Mutating a minibinder against a bacterial DUF192 protein

A phenylalanine in a target loop marks this site, with side chains from all three helices of the binder gathered around it. The target is a bacterial DUF192 domain-containing protein, and the binder has 66 residues. Every structure and effect described here is computed, and none is confirmed by experiment.

Target sequence: MARILLPLLLLLTAWSGAHAQSTGFERSALIIETADGKQHRFSVELAVTPQQQAQGLMYRERLETEAGMLFLYEPPQEIAMWMKNTVIPLDMIFVDESGAVTGVAERTIPFSTQTIESPGLARAVLELNAGTAERLNIAPGARLIHQAFR

Starting binder: DEKELTLEEKLKLYKEALVKFWKENKDNKEIKEKMKKIGLDLSDVKNEEEFLEKFAEFYKKHFLKQ

Structure prediction before any mutation:
Amino acid sequence: MARILLPLLLLLTAWSGAHAQSTGFERSALIIETADGKQHRFSVELAVTPQQQAQGLMYRERLETEAGMLFLYEPPQEIAMWMKNTVIPLDMIFVDESGAVTGVAERTIPFSTQTIESPGLARAVLELNAGTAERLNIAPGARLIHQAFR
Amino acid sequence: DEKELTLEEKLKLYKEALVKFWKENKDNKEIKEKMKKIGLDLSDVKNEEEFLEKFAEFYKKHFLKQ
Repeated sequence: MARILLPLLLLLTAWSGAHAQSTGFERSALIIETADGKQHRFSVELAVTPQQQAQGLMYRERLETEAGMLFLYEPPQEIAMWMKNTVIPLDMIFVDESGAVTGVAERTIPFSTQTIESPGLARAVLELNAGTAERLNIAPGARLIHQAFR
Repeated sequence: DEKELTLEEKLKLYKEALVKFWKENKDNKEIKEKMKKIGLDLSDVKNEEEFLEKFAEFYKKHFLKQ
């Protein structure tokens, strides 16, 4: 009984691994410090590879209040974002190499294929639920505290 | 002002993007299946007006505090 069950488990995990690789995102802790010195903690998914960045939050049903996605670009570059196939309305926070917020696009429109461009070179773009930036006063003057920024 | 927007006002703001999405994807079975999986079932939707109504219900359920 137990000997047959173990090989079956290995087959299932190998099969799942072969299919899951293109959609997996690592989670990471992130702190946003606003200009007034308040700190806000998030648990974000990291979009690092081109495939992860192309997928983004497409076809996601929801984000929890303290969740988000941090897109990382190495080297920093001009970035155009969009809401293609994305039902979750979002705030997009543009971040430079130091972790400083350089701009915010608030309450993006679901499904829109109109591009939203970074203000200059972006090290990262942080996507949060729409309304979060206004509620927490996340704007230029705020910064992200995360190991991706030096 | 943006704290007091009704569902109807929000739908008006999004109508252009929603209509474009419907026109581009109304015959795309793969995208319809993906949307159904997340709770936006477009199987019985026959026109733009039905799509807008369906999306408004989905939006209220998933993204408005209620």

That phenylalanine, target Phe111, meets binder Leu18, Phe21, Met35 and Phe55. Helix 1 of the binder follows target Ile109 to Thr113, helix 2 covers target Tyr59, and helix 3 rests against target Val87 to Pro89. This binder is the first working design.

Candidate 1 is p.Asp1Asn+p.His62Asn, which the model says likely diminishes binding. Binder Asp1 has no stable partner, and His62 in helix 3 only grazes target Glu61. The mutant cannot be placed reliably, which such sparse contacts do not explain.

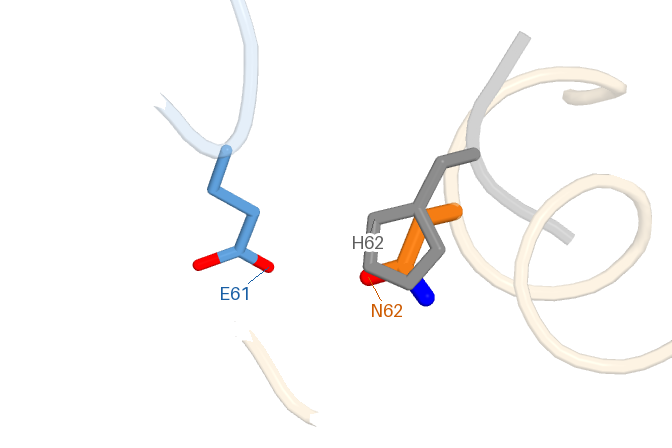
The p.His62Asn mutation overlaid on the earlier pose near target Glu61, with the old side chain gray, the new one orange and the target blue. In every panel, a dashed line is a polar contact in that particular model; only those that persist from model to model count as bonds in the text.

Candidate 2, p.Tyr14Ile+p.Lys34Glu, is predicted to be a poorer binder than the working design. Binder Tyr14 lies against target Ile109 and Pro110, and binder Lys34 against target Tyr59. The mutant's position is uncertain. Losing a ring suited to proline could be responsible, as could bringing an acid near target Glu61.

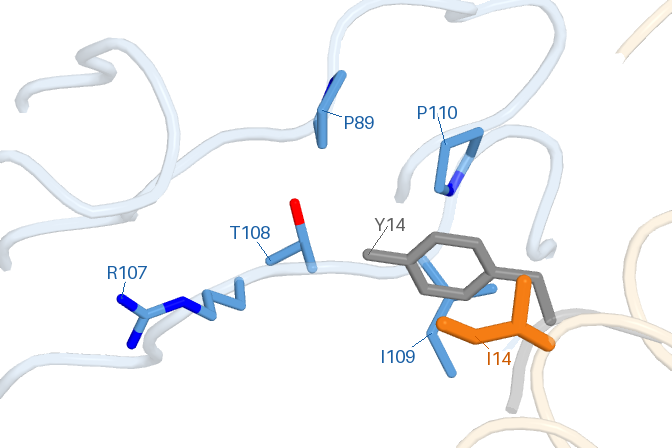
The p.Tyr14Ile mutation overlaid on the earlier pose, near target Ile109 and Pro110.

Introduced as candidate 3, p.Lys34Tyr+p.Phe58Ile impairs modelled binding. Binder Lys34 and Phe58 originally touch target Tyr59 and Val87, respectively, and no dependable arrangement replaces theirs. A rigid ring may fit worse than flexible lysine, or isoleucine may fall short of the valine.

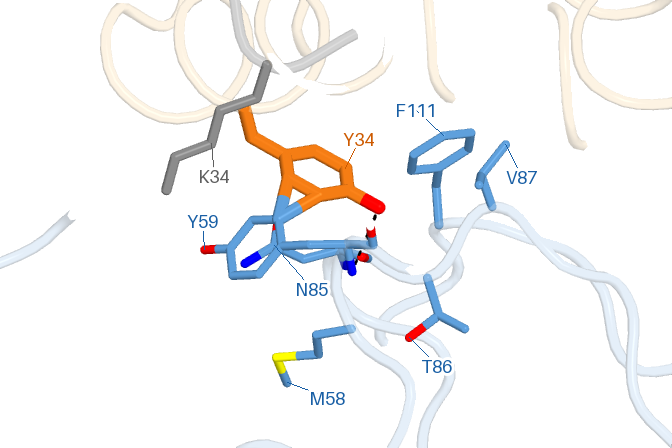
The p.Lys34Tyr mutation with target residues including Tyr59, Asn85 and Val87.

Candidate 4, p.Ile31His+p.Phe58Trp, likely weakens binding, according to the model. Binder Ile31 skims target Tyr59 and Asn85, while binder Phe58 covers target Val87. Added polarity or bulk could disturb this patch, but the new contacts are unresolved. The starting binder remains the working design.

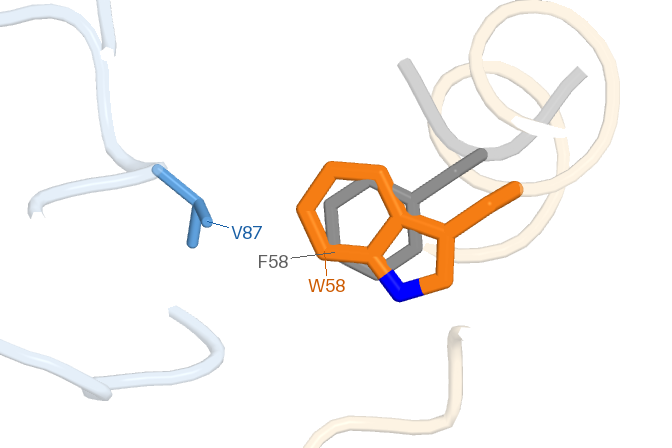
The p.Phe58Trp mutation overlaid on the earlier pose beside target Val87.

Candidate 5, p.Phe21Trp+p.His62Asn, is predicted to make a far better binder. In helix 1, Trp21 keeps the old contact with target Phe111 and adds a hydrogen bond to target Asn85. Its indole offers a donor that phenylalanine lacks. Binder Asn62 stays peripheral, brushing target Arg62 as well as Glu61. The new bond is a plausible explanation, although neither mutation is tested alone. Both enter the working design.

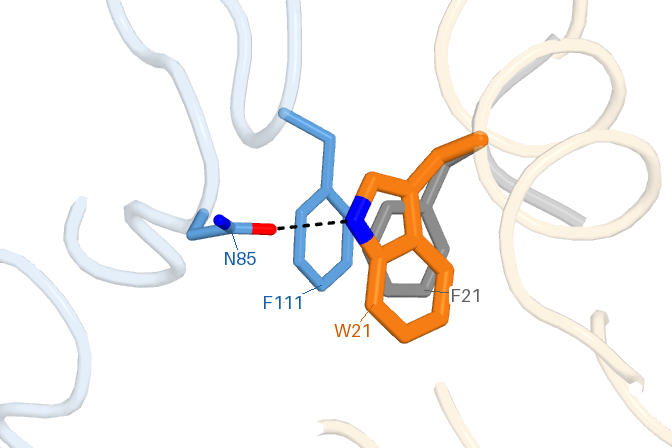
The p.Phe21Trp mutation with target Asn85 and Phe111.

In candidate 6, p.Phe55Met+p.Asn62Asp severely impairs predicted binding. Binder Phe55 sits against target Pro110 and Phe111 in the working design, whereas the mutant finds no clear placement. Methionine gives up a flat aromatic face, and aspartate may repel target Glu61.

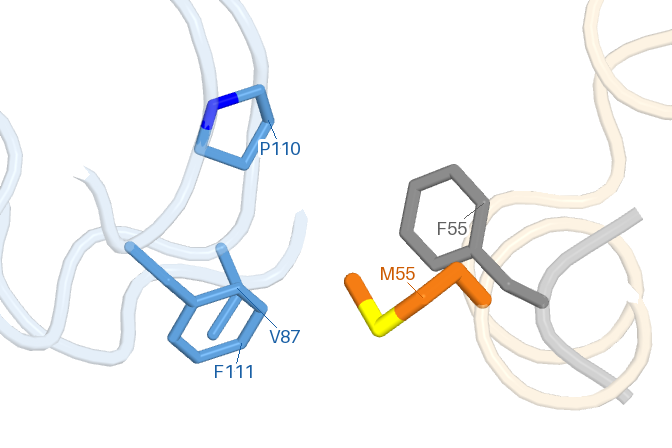
The p.Phe55Met mutation with target Val87, Pro110 and Phe111.

Candidate 7 is p.Lys34Phe+p.Met35Val, and the model suggests it greatly diminishes binding. Both original helix 2 residues touch target Tyr59, and the methionine also reaches target Asn85, Val87 and Phe111. The new geometry is uncertain, but short, branched valine may not span that surface, and phenylalanine may be an awkward substitute for lysine.

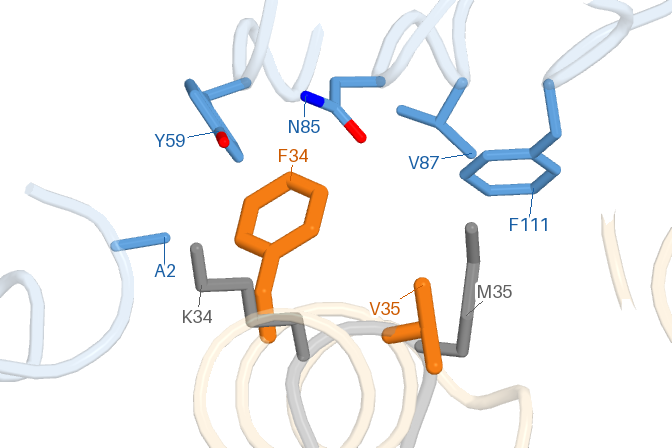
The p.Lys34Phe+p.Met35Val pair with target residues including Tyr59, Asn85, Val87 and Phe111.

Candidate 8, p.Met35Ser+p.Tyr59Gln, is expected to bind far more poorly than the working design. Polar side chains replace binder Met35, with its broad reach, and binder Tyr59, which leans on target Pro89. No reliable complex emerges, perhaps because too much nonpolar surface is gone.

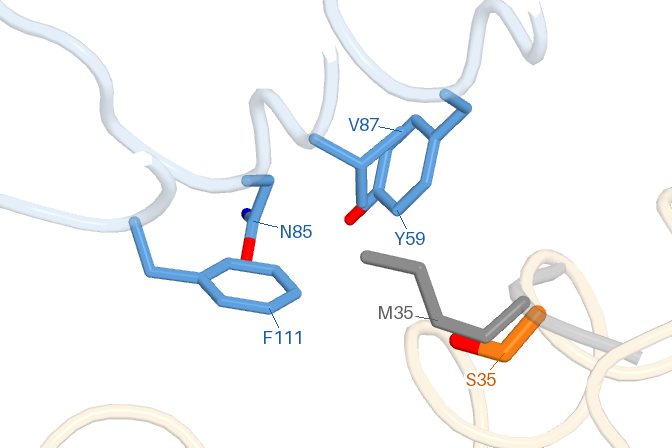
The p.Met35Ser mutation overlaid on the earlier pose among target Tyr59, Asn85, Val87 and Phe111.

Introduced as candidate 9, p.Leu18Glu+p.Trp21Gln sharply reduces computed binding. Binder Leu18 and Trp21 both contact target Phe111, and the tryptophan also bonds to target Asn85. The mutant's contacts cannot be assigned, but an acid and an amide probably shelter an aromatic ring poorly.

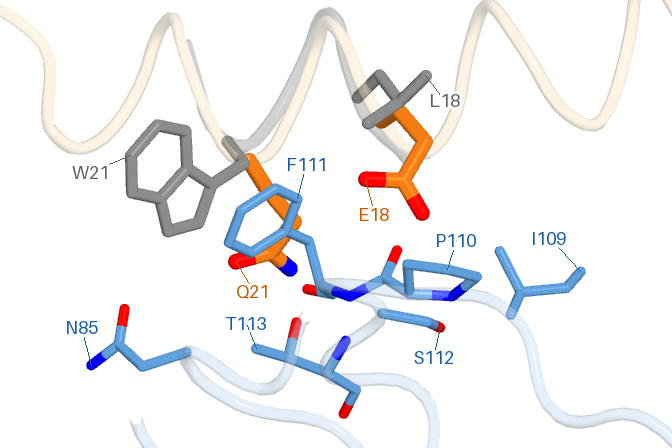
The p.Leu18Glu+p.Trp21Gln pair overlaid on the earlier pose, with target Asn85 and Ile109 through Thr113.

Candidate 10, p.Ile31Val+p.Tyr59Leu, likely weakens binding greatly, by the model's account. It shortens binder Ile31 near target Asn85 and removes the binder ring resting on target Pro89, leaving the placement in doubt. Both replacements are hydrophobic, so size and shape seem to matter too.

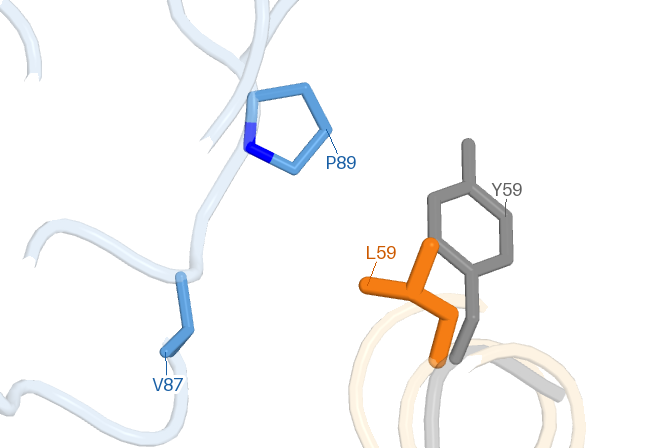
The binder's p.Tyr59Leu mutation with target Val87 and Pro89.

Candidate 11, p.Ala17Ser+p.Lys34Arg, is predicted to leave a much poorer binder. Binder Ala17 fits against target Ser112 and binder Lys34 against target Tyr59, but neither replacement holds a steady contact. The binder shifts, and its Ile38 loses target Glu61. Even these conservative changes may exceed the available room.

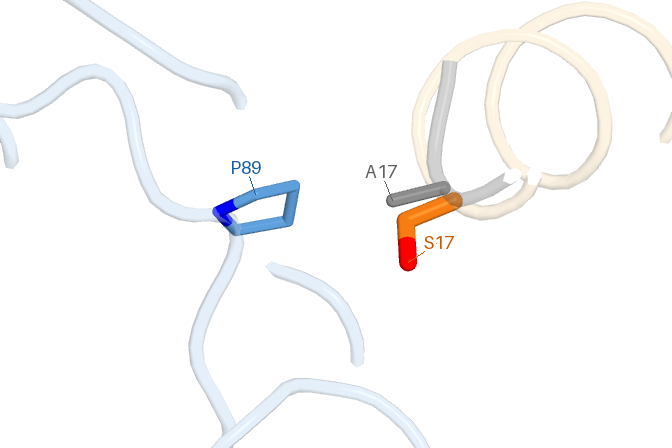
The p.Ala17Ser mutation with target Pro89, the earlier binder overlaid on the new pose.

In candidate 12, p.Asn62Gln+p.Phe63Leu strongly impairs modelled binding. Binder Asn62 is marginal, but its neighbor Phe63 spans target Glu61, Val87, Ile88 and Pro89. The mutant has no trustworthy placement, possibly because leucine covers less of that loop than the ring does.

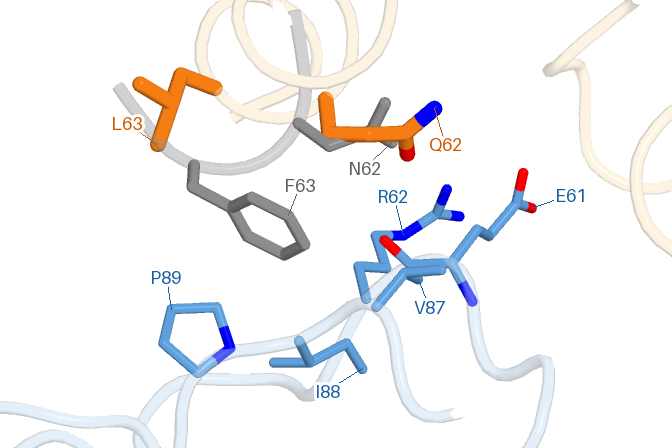
The p.Asn62Gln+p.Phe63Leu pair with target Glu61, Arg62 and Val87 through Pro89.

Candidate 13 is p.Leu13Lys+p.Met35Phe, which the model says likely enhances binding. Where binder Leu13 only brushes target Ile109, Lys13 settles against it, presumably through its long hydrocarbon stem. Binder Phe35 keeps methionine's target partners, Tyr59, Asn85, Val87 and Phe111, and may suit their aromatic members better. Binder Ile38 loses target Val87. Either mutation could supply the gain, and both join the working design.

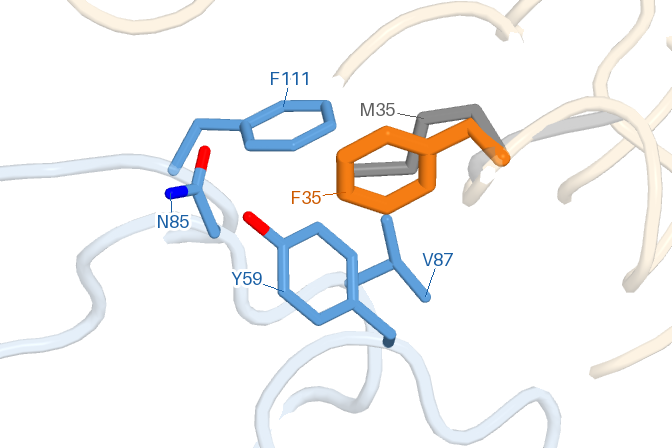
The p.Met35Phe mutation among target Tyr59, Asn85, Val87 and Phe111.

Candidate 14, p.Asp1Asn+p.Leu42Ile, is predicted to bind far worse than this working design. Binder position 1 loses a faint touch on target Glu134, and binder loop position 42 has no stable target contact before or after. The contacts do not explain so large a drop.

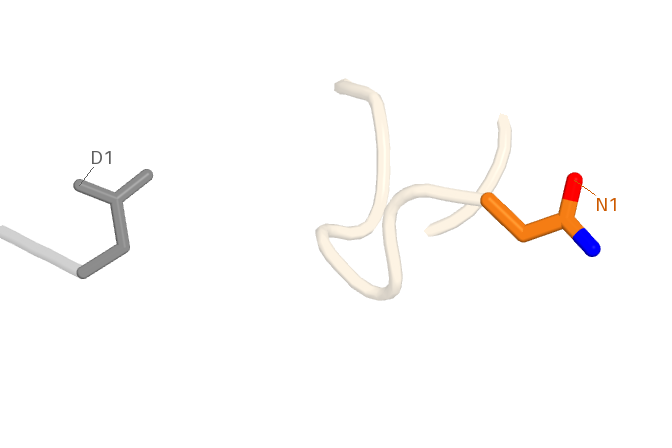
The p.Asp1Asn mutation, with the earlier binder overlaid on the new pose and no target residue close enough to draw.

Introduced as candidate 15, p.Glu4Leu+p.Leu40Ser greatly impairs predicted binding. Binder loop residues Glu4 and Leu40 lightly touch target Arg107 and Phe111, respectively, and the mutant's pose is unresolved. Lost charge attraction or hydrophobic cover might contribute, though the evidence is thin.

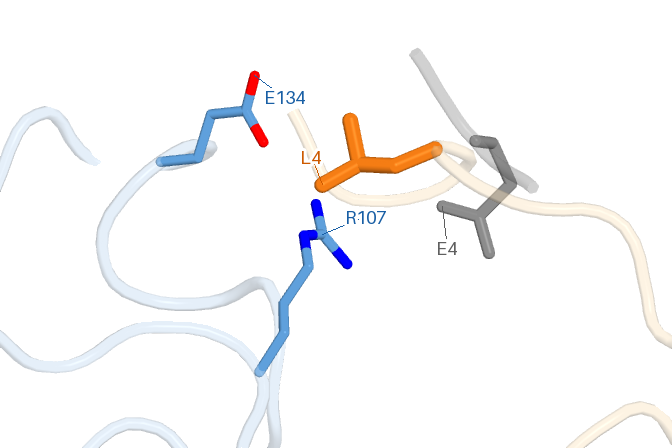
The p.Glu4Leu mutation overlaid on the earlier pose, with target Arg107 and Glu134.

Candidate 16, p.Leu42Ile+p.Phe63Gln, likely diminishes binding sharply in the model. Binder position 42 still has no steady partner, while Gln63 keeps none of phenylalanine's hold on target Glu61 and Val87 through Pro89. The missing ring is a plausible cause, but p.Leu42Ile also accompanies the drop in candidate 14.

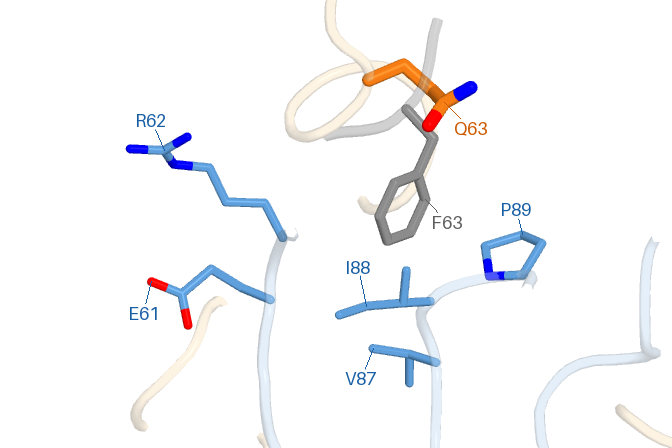
The p.Phe63Gln mutation with target Glu61, Arg62 and Val87 through Pro89.

Candidate 17, p.Glu4Asp+p.Phe63Gln, is expected to be a far poorer binder. Binder Asp4 loses the light contact with target Arg107, and binder Gln63 again disengages. The pose moves, bringing binder Lys65 against target Arg62, breaking binder Lys20's hydrogen bond to target Thr113 and separating binder Phe55 from target Pro110. This fits an anchoring role for binder Phe63, though it is never changed alone.

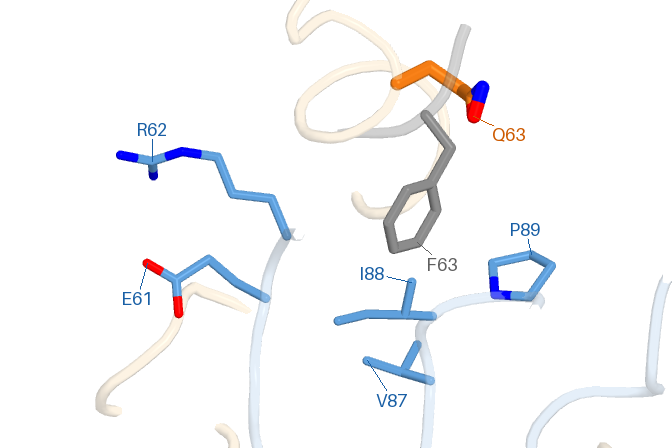
The p.Phe63Gln mutation in candidate 17, with target Glu61, Arg62 and Val87 through Pro89.

The best design overall is candidate 13, carrying p.Leu13Lys+p.Phe21Trp+p.Met35Phe+p.His62Asn. Its interface is modelled with confidence, and it is predicted to bind far better than the start.

Final binder: DEKELTLEEKLKKYKEALVKWWKENKDNKEIKEKFKKIGLDLSDVKNEEEFLEKFAEFYKKNFLKQ

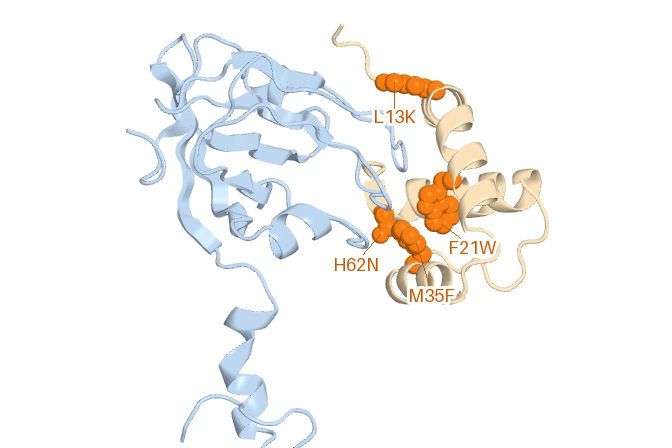
The final complex, with the target pale blue, the binder pale orange and side chains that differ from the start as orange spheres.

The predictions favor a hydrophobic, largely aromatic enclosure for target Phe111, built from binder Leu18, Trp21, Phe35 and Phe55, with the tryptophan also hydrogen bonding to target Asn85. They favor rings at binder positions 58, 59 and 63 over target Val87 to Pro89, and binder Lys34 and Ile38 against target Tyr59. Along helix 1, long Lys13 and aromatic Tyr14 cover target Ile109, while the binder's small Ala17 meets target Ser112 and its Lys20 bonds to target Thr113.

Because the mutations come in pairs, the cautions are inferences. The predictions disfavor shrinking the central side chains or making them polar, removing interface rings, and replacing binder Lys34. Extra bulk is not favored everywhere, and even conservative changes in the binder's loops can accompany large predicted losses.